# A nanobody against the helices and C-terminal loop of a DUF4406 protein

The surface this nanobody covers on its target, a DUF4406 domain-containing protein from Bacillota, combines a helix bearing charged and hydrophobic side chains with a short helix and loop near the C-terminus. All structures and binding outcomes here come from computed predictions, not measurements.

Target: MKKLFISCPMKDKSNAEIIETRNTILERVKLATGEDDLELIDSFFQGAPHDATPLWFLGKSLELLSTADIVAFGPDWDKYRGCKMEHECAKKYGFKILLPEDYYPHCCG

Starting nanobody: QVQLVESGGGLVQAGGSLRLSCAASGFISPESIMAWYRQAPGKEREWVAAIFIGDGRTKYADSVKGRFTISRDNAKNTVYLQMNSLKPEDTAVYYCYVLSDKKYWGQGTQVTVSA

In silico complex, binder last:
Amino acid sequence: MKKLFISCPMKDKSNAEIIETRNTILERVKLATGEDDLELIDSFFQGAPHDATPLWFLGKSLELLSTADIVAFGPDWDKYRGCKMEHECAKKYGFKILLPEDYYPHCCG
Amino acid sequence: QVQLVESGGGLVQAGGSLRLSCAASGFISPESIMAWYRQAPGKEREWVAAIFIGDGRTKYADSVKGRFTISRDNAKNTVYLQMNSLKPEDTAVYYCYVLSDKKYWGQGTQVTVSA
Repeated sequence: MKKLFISCPMKDKSNAEIIETRNTILERVKLATGEDDLELIDSFFQGAPHDATPLWFLGKSLELLSTADIVAFGPDWDKYRGCKMEHECAKKYGFKILLPEDYYPHCCG
Repeated sequence: QVQLVESGGGLVQAGGSLRLSCAASGFISPESIMAWYRQAPGKEREWVAAIFIGDGRTKYADSVKGRFTISRDNAKNTVYLQMNSLKPEDTAVYYCYVLSDKKYWGQGTQVTVSA
């Protein structure tokens, strides 16, 4: 079973919307890569310190990313600091990266 | 709403060929993916091939690479699966699938490959 890490902005989304968005990205990535046995890495954290900072959450996110076989970035990822940092890490450490255009295709050009 | 109708299934001897068609009614957006799945008796449904509407990119399951070709005719809103060098293991109900704003499934067409 290969693992997918999703880096996607979730600002102003309900838990139900987050789950739906992640599942849609998963299905599109399966089709874009031909990977039938692809499983989402759970990114909901429990046990966060009361004073957890955005950097603390980024650190936990990178721990999860490190276990991925594929790293996919959601729409507008490049407008958010956390997603951009996750992208740089995935790129520099040689992970397989999918950008939105890889699974939300546009005409050639 | 999108509706999908498969055709072209049938009985064929091993080594033969069939071409499946999937006619879509309704709008198929550029971000959509059209695909073929199949389900053999007693097995789970499995993905066979996909085509990306926006850029025409195709992907295939390893079991069919080099034998099957997915293509489309945008003027007729139709996707095809050309199946060559058929094997008894290819026997299944073949389903057309569209992933767009929603998931759409066809009713399926039977393909039977005799030894």

Numbering is sequential along each chain, with no antibody scheme. Initially, binder I33, W47 and L99 lie along target E27 to G34, while binder F52 reaches from target L31 and A32 to Y103 and P105. Each variant is built on and compared with the template, meaning the best design so far.

## CDR2 and CDR3 across the site

The way I read the prediction, G54->F + D55->I + K103->H is a loss for binding. In the template, binder D55 rests against target P105, G54 grazes it, and K103 forms a salt bridge with target E27. Mostly neutral histidine would probably weaken that pairing, but the variant cannot be placed reliably, and no single mutation can be blamed.

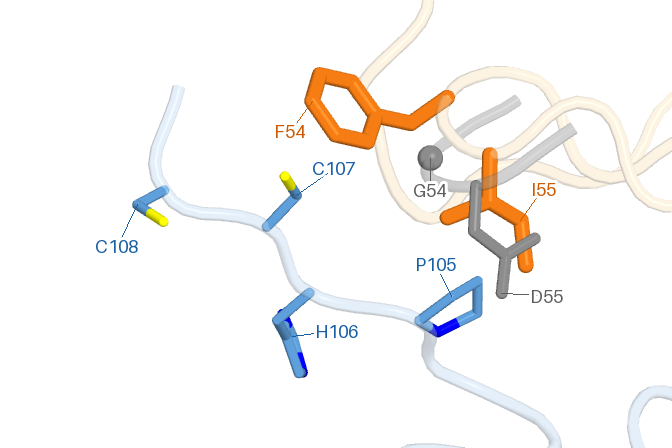
Binder D55->I and G54->F near target P105 to C108, with old side chains gray, new ones orange and target residues blue. These views use one predicted model apiece and draw its polar contacts as dashes; the description keeps to bonds found in a majority of the models.

Model output for F52->S + D55->L + L99->Y: severely impaired binding. Serine gives up the ring spanning target L31 and P105, leucine removes a charge beside P105, and tyrosine adds bulk by target E27 and R28. The modelled complex is too uncertain to separate these effects.

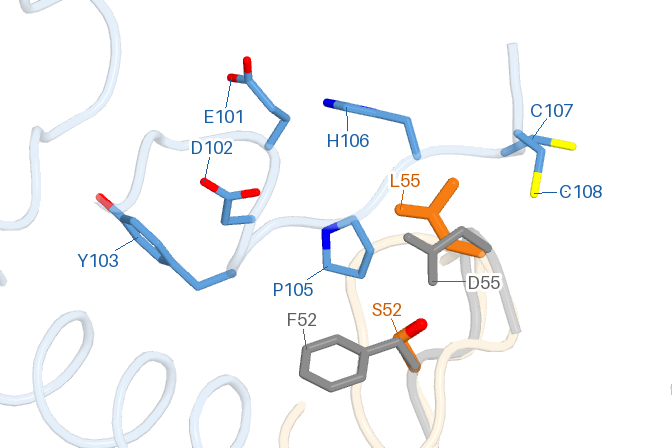
Binder F52->S and D55->L, laid onto the template's pose, near target Y103, P105 and H106.

L99->E appears detrimental to predicted binding. Binder L99 lies against target E27 and R28, whose side chains offer nonpolar stems beneath their charged tips. Glutamate's position is unresolved, but I suspect it covers those stems poorly and repels E27.

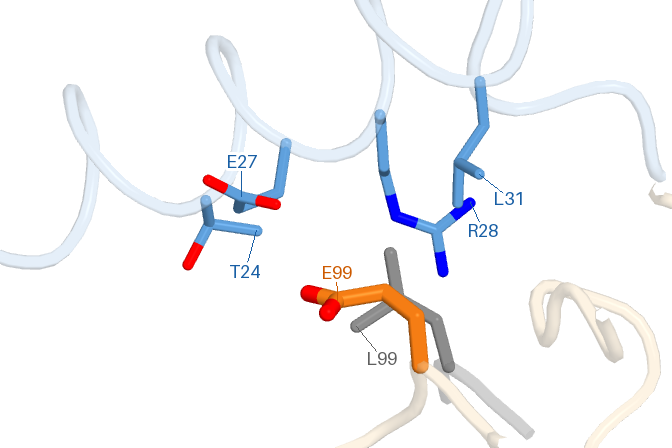
Binder L99->E beside target T24, E27, R28 and L31.

Set against the template, Y97->W underperforms by a wide margin in the model. Binder Y97 hydrogen-bonds to target E27, and tryptophan replaces its phenol with a larger ring system. Crowding is a plausible cause, though there is no trustworthy pose to check.

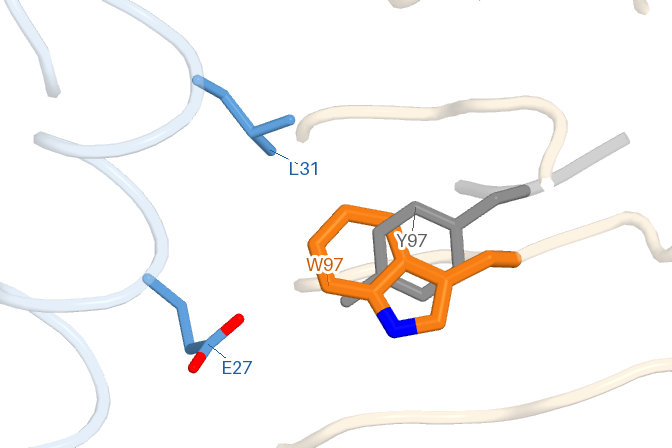
Binder Y97->W beside target E27 and L31.

## CDR2 and the region around target P105

As I see it, R57->Q is a predicted loss for binding. Binder R57 donates a hydrogen bond to the backbone of target D102. Shorter, neutral glutamine may not reach as well, although its contacts remain uncertain.

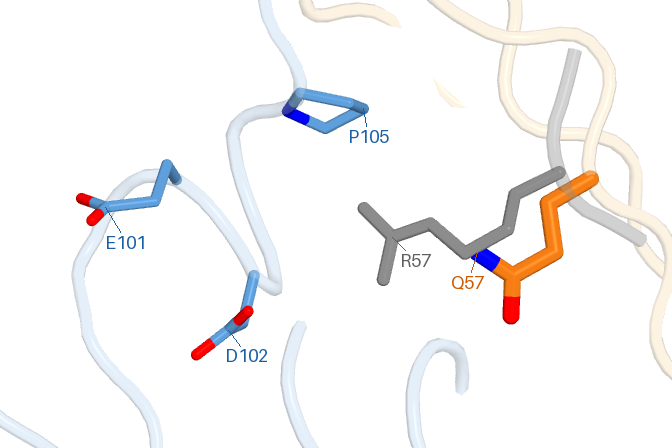
Binder R57->Q near target E101, D102 and P105.

For G54->P, the model reports greatly impaired binding. Binder G54 only brushes target P105, so there is little contact to lose. No dependable complex emerges, and my guess is that proline's constrained backbone distorts the CDR2 turn.

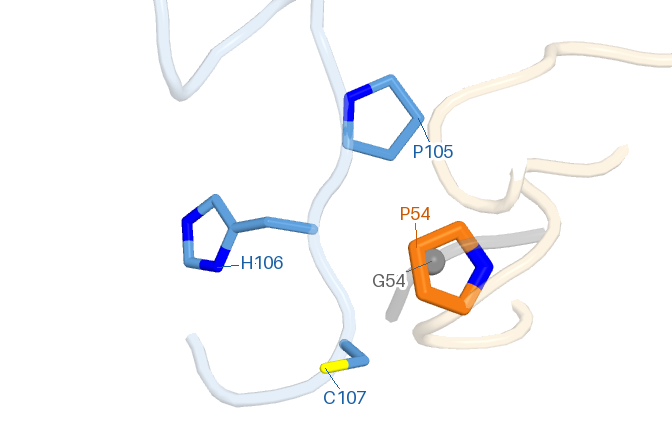
Binder G54->P near target P105, H106 and C107.

D55->L alone appears highly detrimental to computed binding. Binder D55 sits against target P105, which might seem a good partner for leucine, yet the variant finds no convincing placement. Aspartate's polar group may help shape the turn or suit the exposed target backbone nearby.

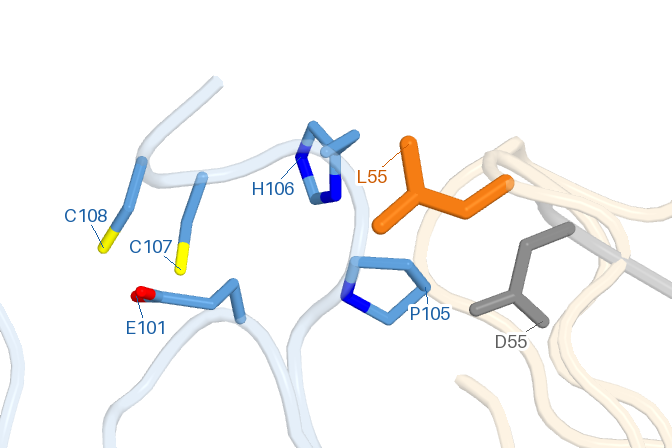
Binder D55->L near target E101 and P105 to C108.

F52->Y is predicted to fall far short of the template. Binder F52 nestles among target L31, A32, Y103 and P105. The new ring cannot be located with confidence, but since only a hydroxyl is added, I infer that this niche lacks room or a polar partner for it.

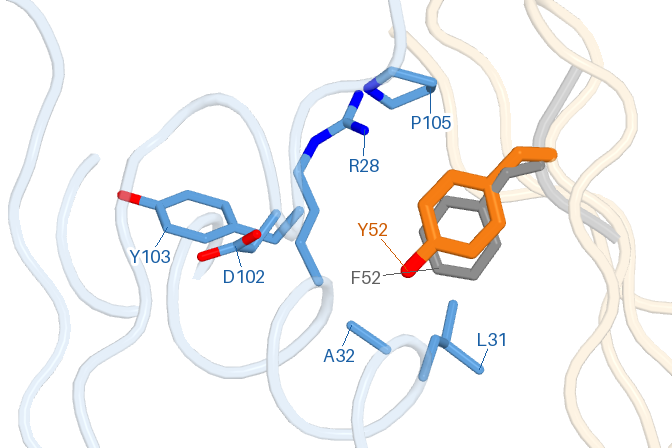
Binder F52->Y among target L31, A32, Y103 and P105.

My reading of F52->L + K59->V + S100->W is a large loss for modelled binding. Binder K59 skims target L31 and A32, and binder S100 skims target R28, whereas F52 is well embedded. Losing that ring is the obvious suspect, but the mutations come together and yield no reliable geometry.

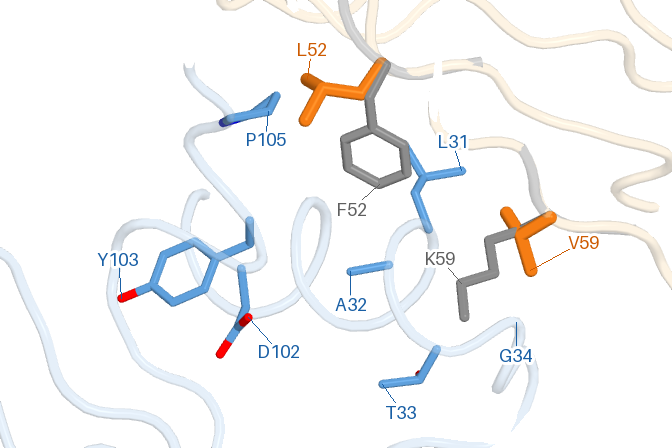
Binder F52->L and K59->V, laid onto the template's pose, near target L31, A32, Y103 and P105.

## The helix face around target L31

Model output for G54->A + K59->R + Y97->L: improved binding. Binder L97 trades tyrosine's hydrogen bond to target E27 for hydrophobic contact with L31. Binder A54 settles against target P105, which glycine only grazed, while R59 stays peripheral, near target A32 and D102.

Elsewhere, binder Y37 gains packing and a hydrogen bond with target D36, binder E31 meets P105, and F52 leaves target A32. Better nonpolar fit could explain the gain, though no mutation is tested alone. All three carry forward into the new template.

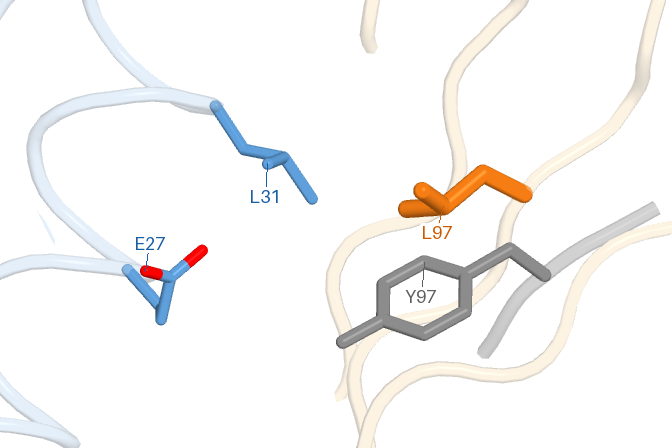
Binder Y97->L beside target E27 and L31.

L99->F appears beneficial to predicted binding. In this template, binder L99 contacts target E27, R28 and L31. Phenylalanine keeps these and extends to T24, probably because its broad, flat ring covers more of the helix without adding charge. F99 joins the template.

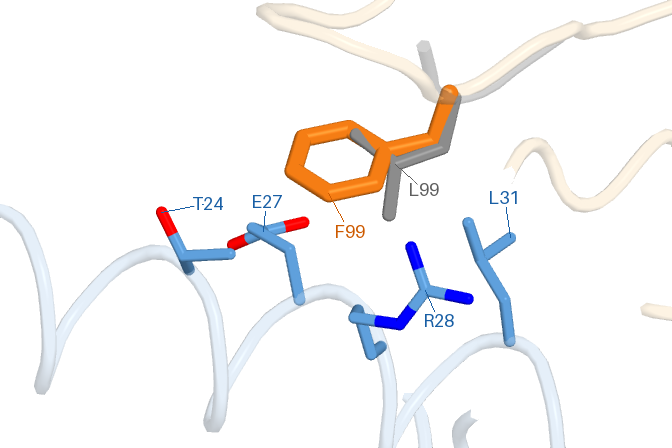
Binder L99->F against target T24, E27, R28 and L31.

## The aromatic contacts and neighbouring CDR1

Compared with this template, F52->I does far worse in the prediction. Both side chains touch target Y103, Y104 and P105, so the contact partners do not explain the drop. A branched side chain may simply fit them less closely than a flat ring.

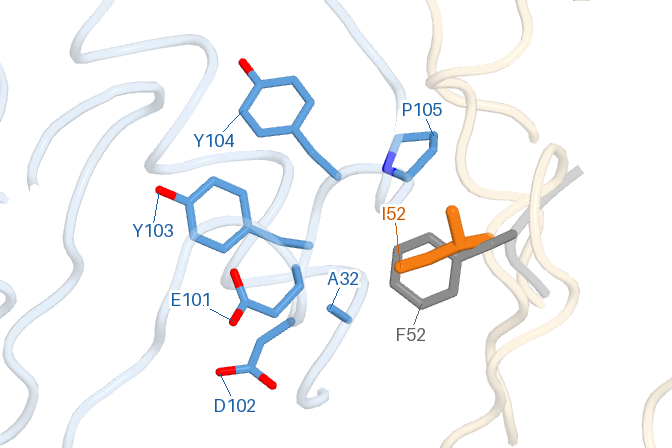
Binder F52->I beside target Y103, Y104 and P105.

To my eye, F99->R is a major loss for computed binding. Arginine retains contact with target E27 and L31 but lets go of T24 and R28, while binder F52 picks up target D102. No salt bridge forms between R99 and E27, and the new positive charge may sit poorly beside target R28.

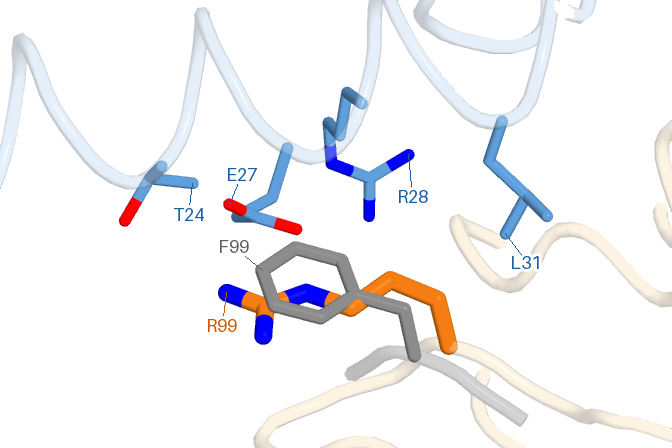
Binder F99->R beside target T24, E27, R28 and L31.

For P30->V + I33->L + D55->Y, the model returns sharply impaired binding. In the template, binder P30 lightly touches target P105 and C108, and I33 lies on target R28 and L31. Binder D55 contacts P105 and now also hydrogen-bonds to the backbone of target H106. Tyrosine could disrupt that bond, but without a credible pose the CDR1 mutations remain suspects too.

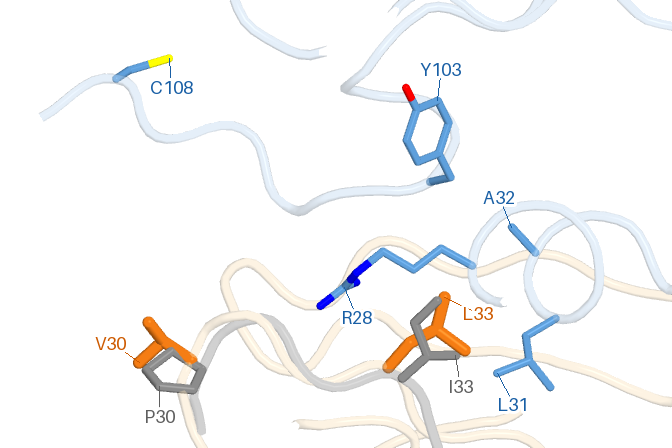
Binder I33->L and P30->V near target R28, L31, Y103 and C108.

F52->T appears strongly detrimental to modelled binding. Threonine keeps target Y104 but loses Y103 and P105, and the nanobody shifts. Binder A54 and D55 come off P105, and Y37 loses its hydrogen bond to target D36. New contacts from binder E31, I33 and A35 to target Y104, Y103 and L31, respectively, do not compensate. This suggests that the ring helps position the whole interface.

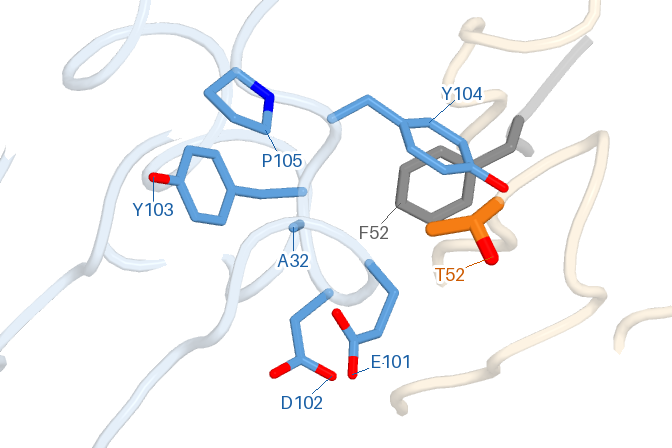
Binder F52->T near target Y103, Y104 and P105.

F52->L by itself trails the template by a large computed margin. Leucine holds target P105 and reaches D102 but gives up Y103 and Y104. Binder R57 gains a salt bridge to D102 while losing its hydrogen bond to the Y104 backbone, and binder D55 loses its hold on target P105 and H106. Hydrophobicity alone seems insufficient at this position.

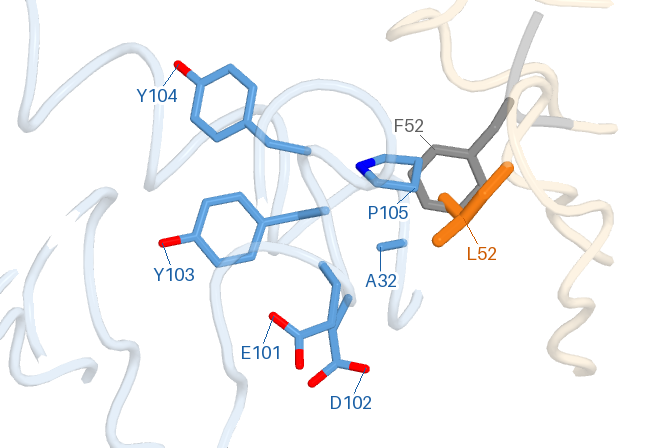
Binder F52->L near target D102, Y103, Y104 and P105.

## The whole interface

The best design carries G54->A + K59->R + Y97->L + L99->F. It is predicted to bind far better than the starting nanobody, with moderate confidence in the modelled interface.

Final nanobody: QVQLVESGGGLVQAGGSLRLSCAASGFISPESIMAWYRQAPGKEREWVAAIFIADGRTRYADSVKGRFTISRDNAKNTVYLQMNSLKPEDTAVYYCLVFSDKKYWGQGTQVTVSA

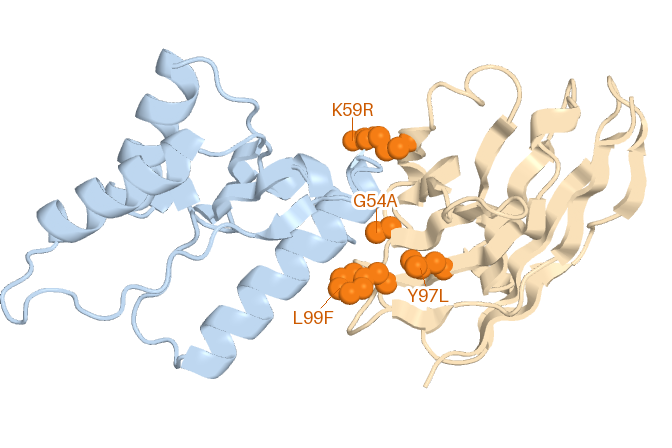
The whole final complex, with the target pale blue, the binder pale orange and side chains that differ from the start as orange spheres.

Along the target helix from T24 to L31, the predictions favor nonpolar cover from binder I33, L97 and F99, with the phenylalanine the only gain shown in isolation. Polar contacts border this patch: binder K103 pairs with target E27, Y37 bonds to target D36, and E31 and W47 make backbone-mediated hydrogen bonds with target R28 and L31, respectively.

Around target P105, they favor phenylalanine at binder position 52, where every replacement tried does far worse. Beside it they prefer a small residue at 54, with D55 and R57 bonding to the target backbone. A54, R59 and L97 are supported only as a set. The changes to avoid in the binder, according to the model, are charge at 99, tryptophan at 97, proline at 54, a bulky hydrophobic residue at 55 and glutamine at 57.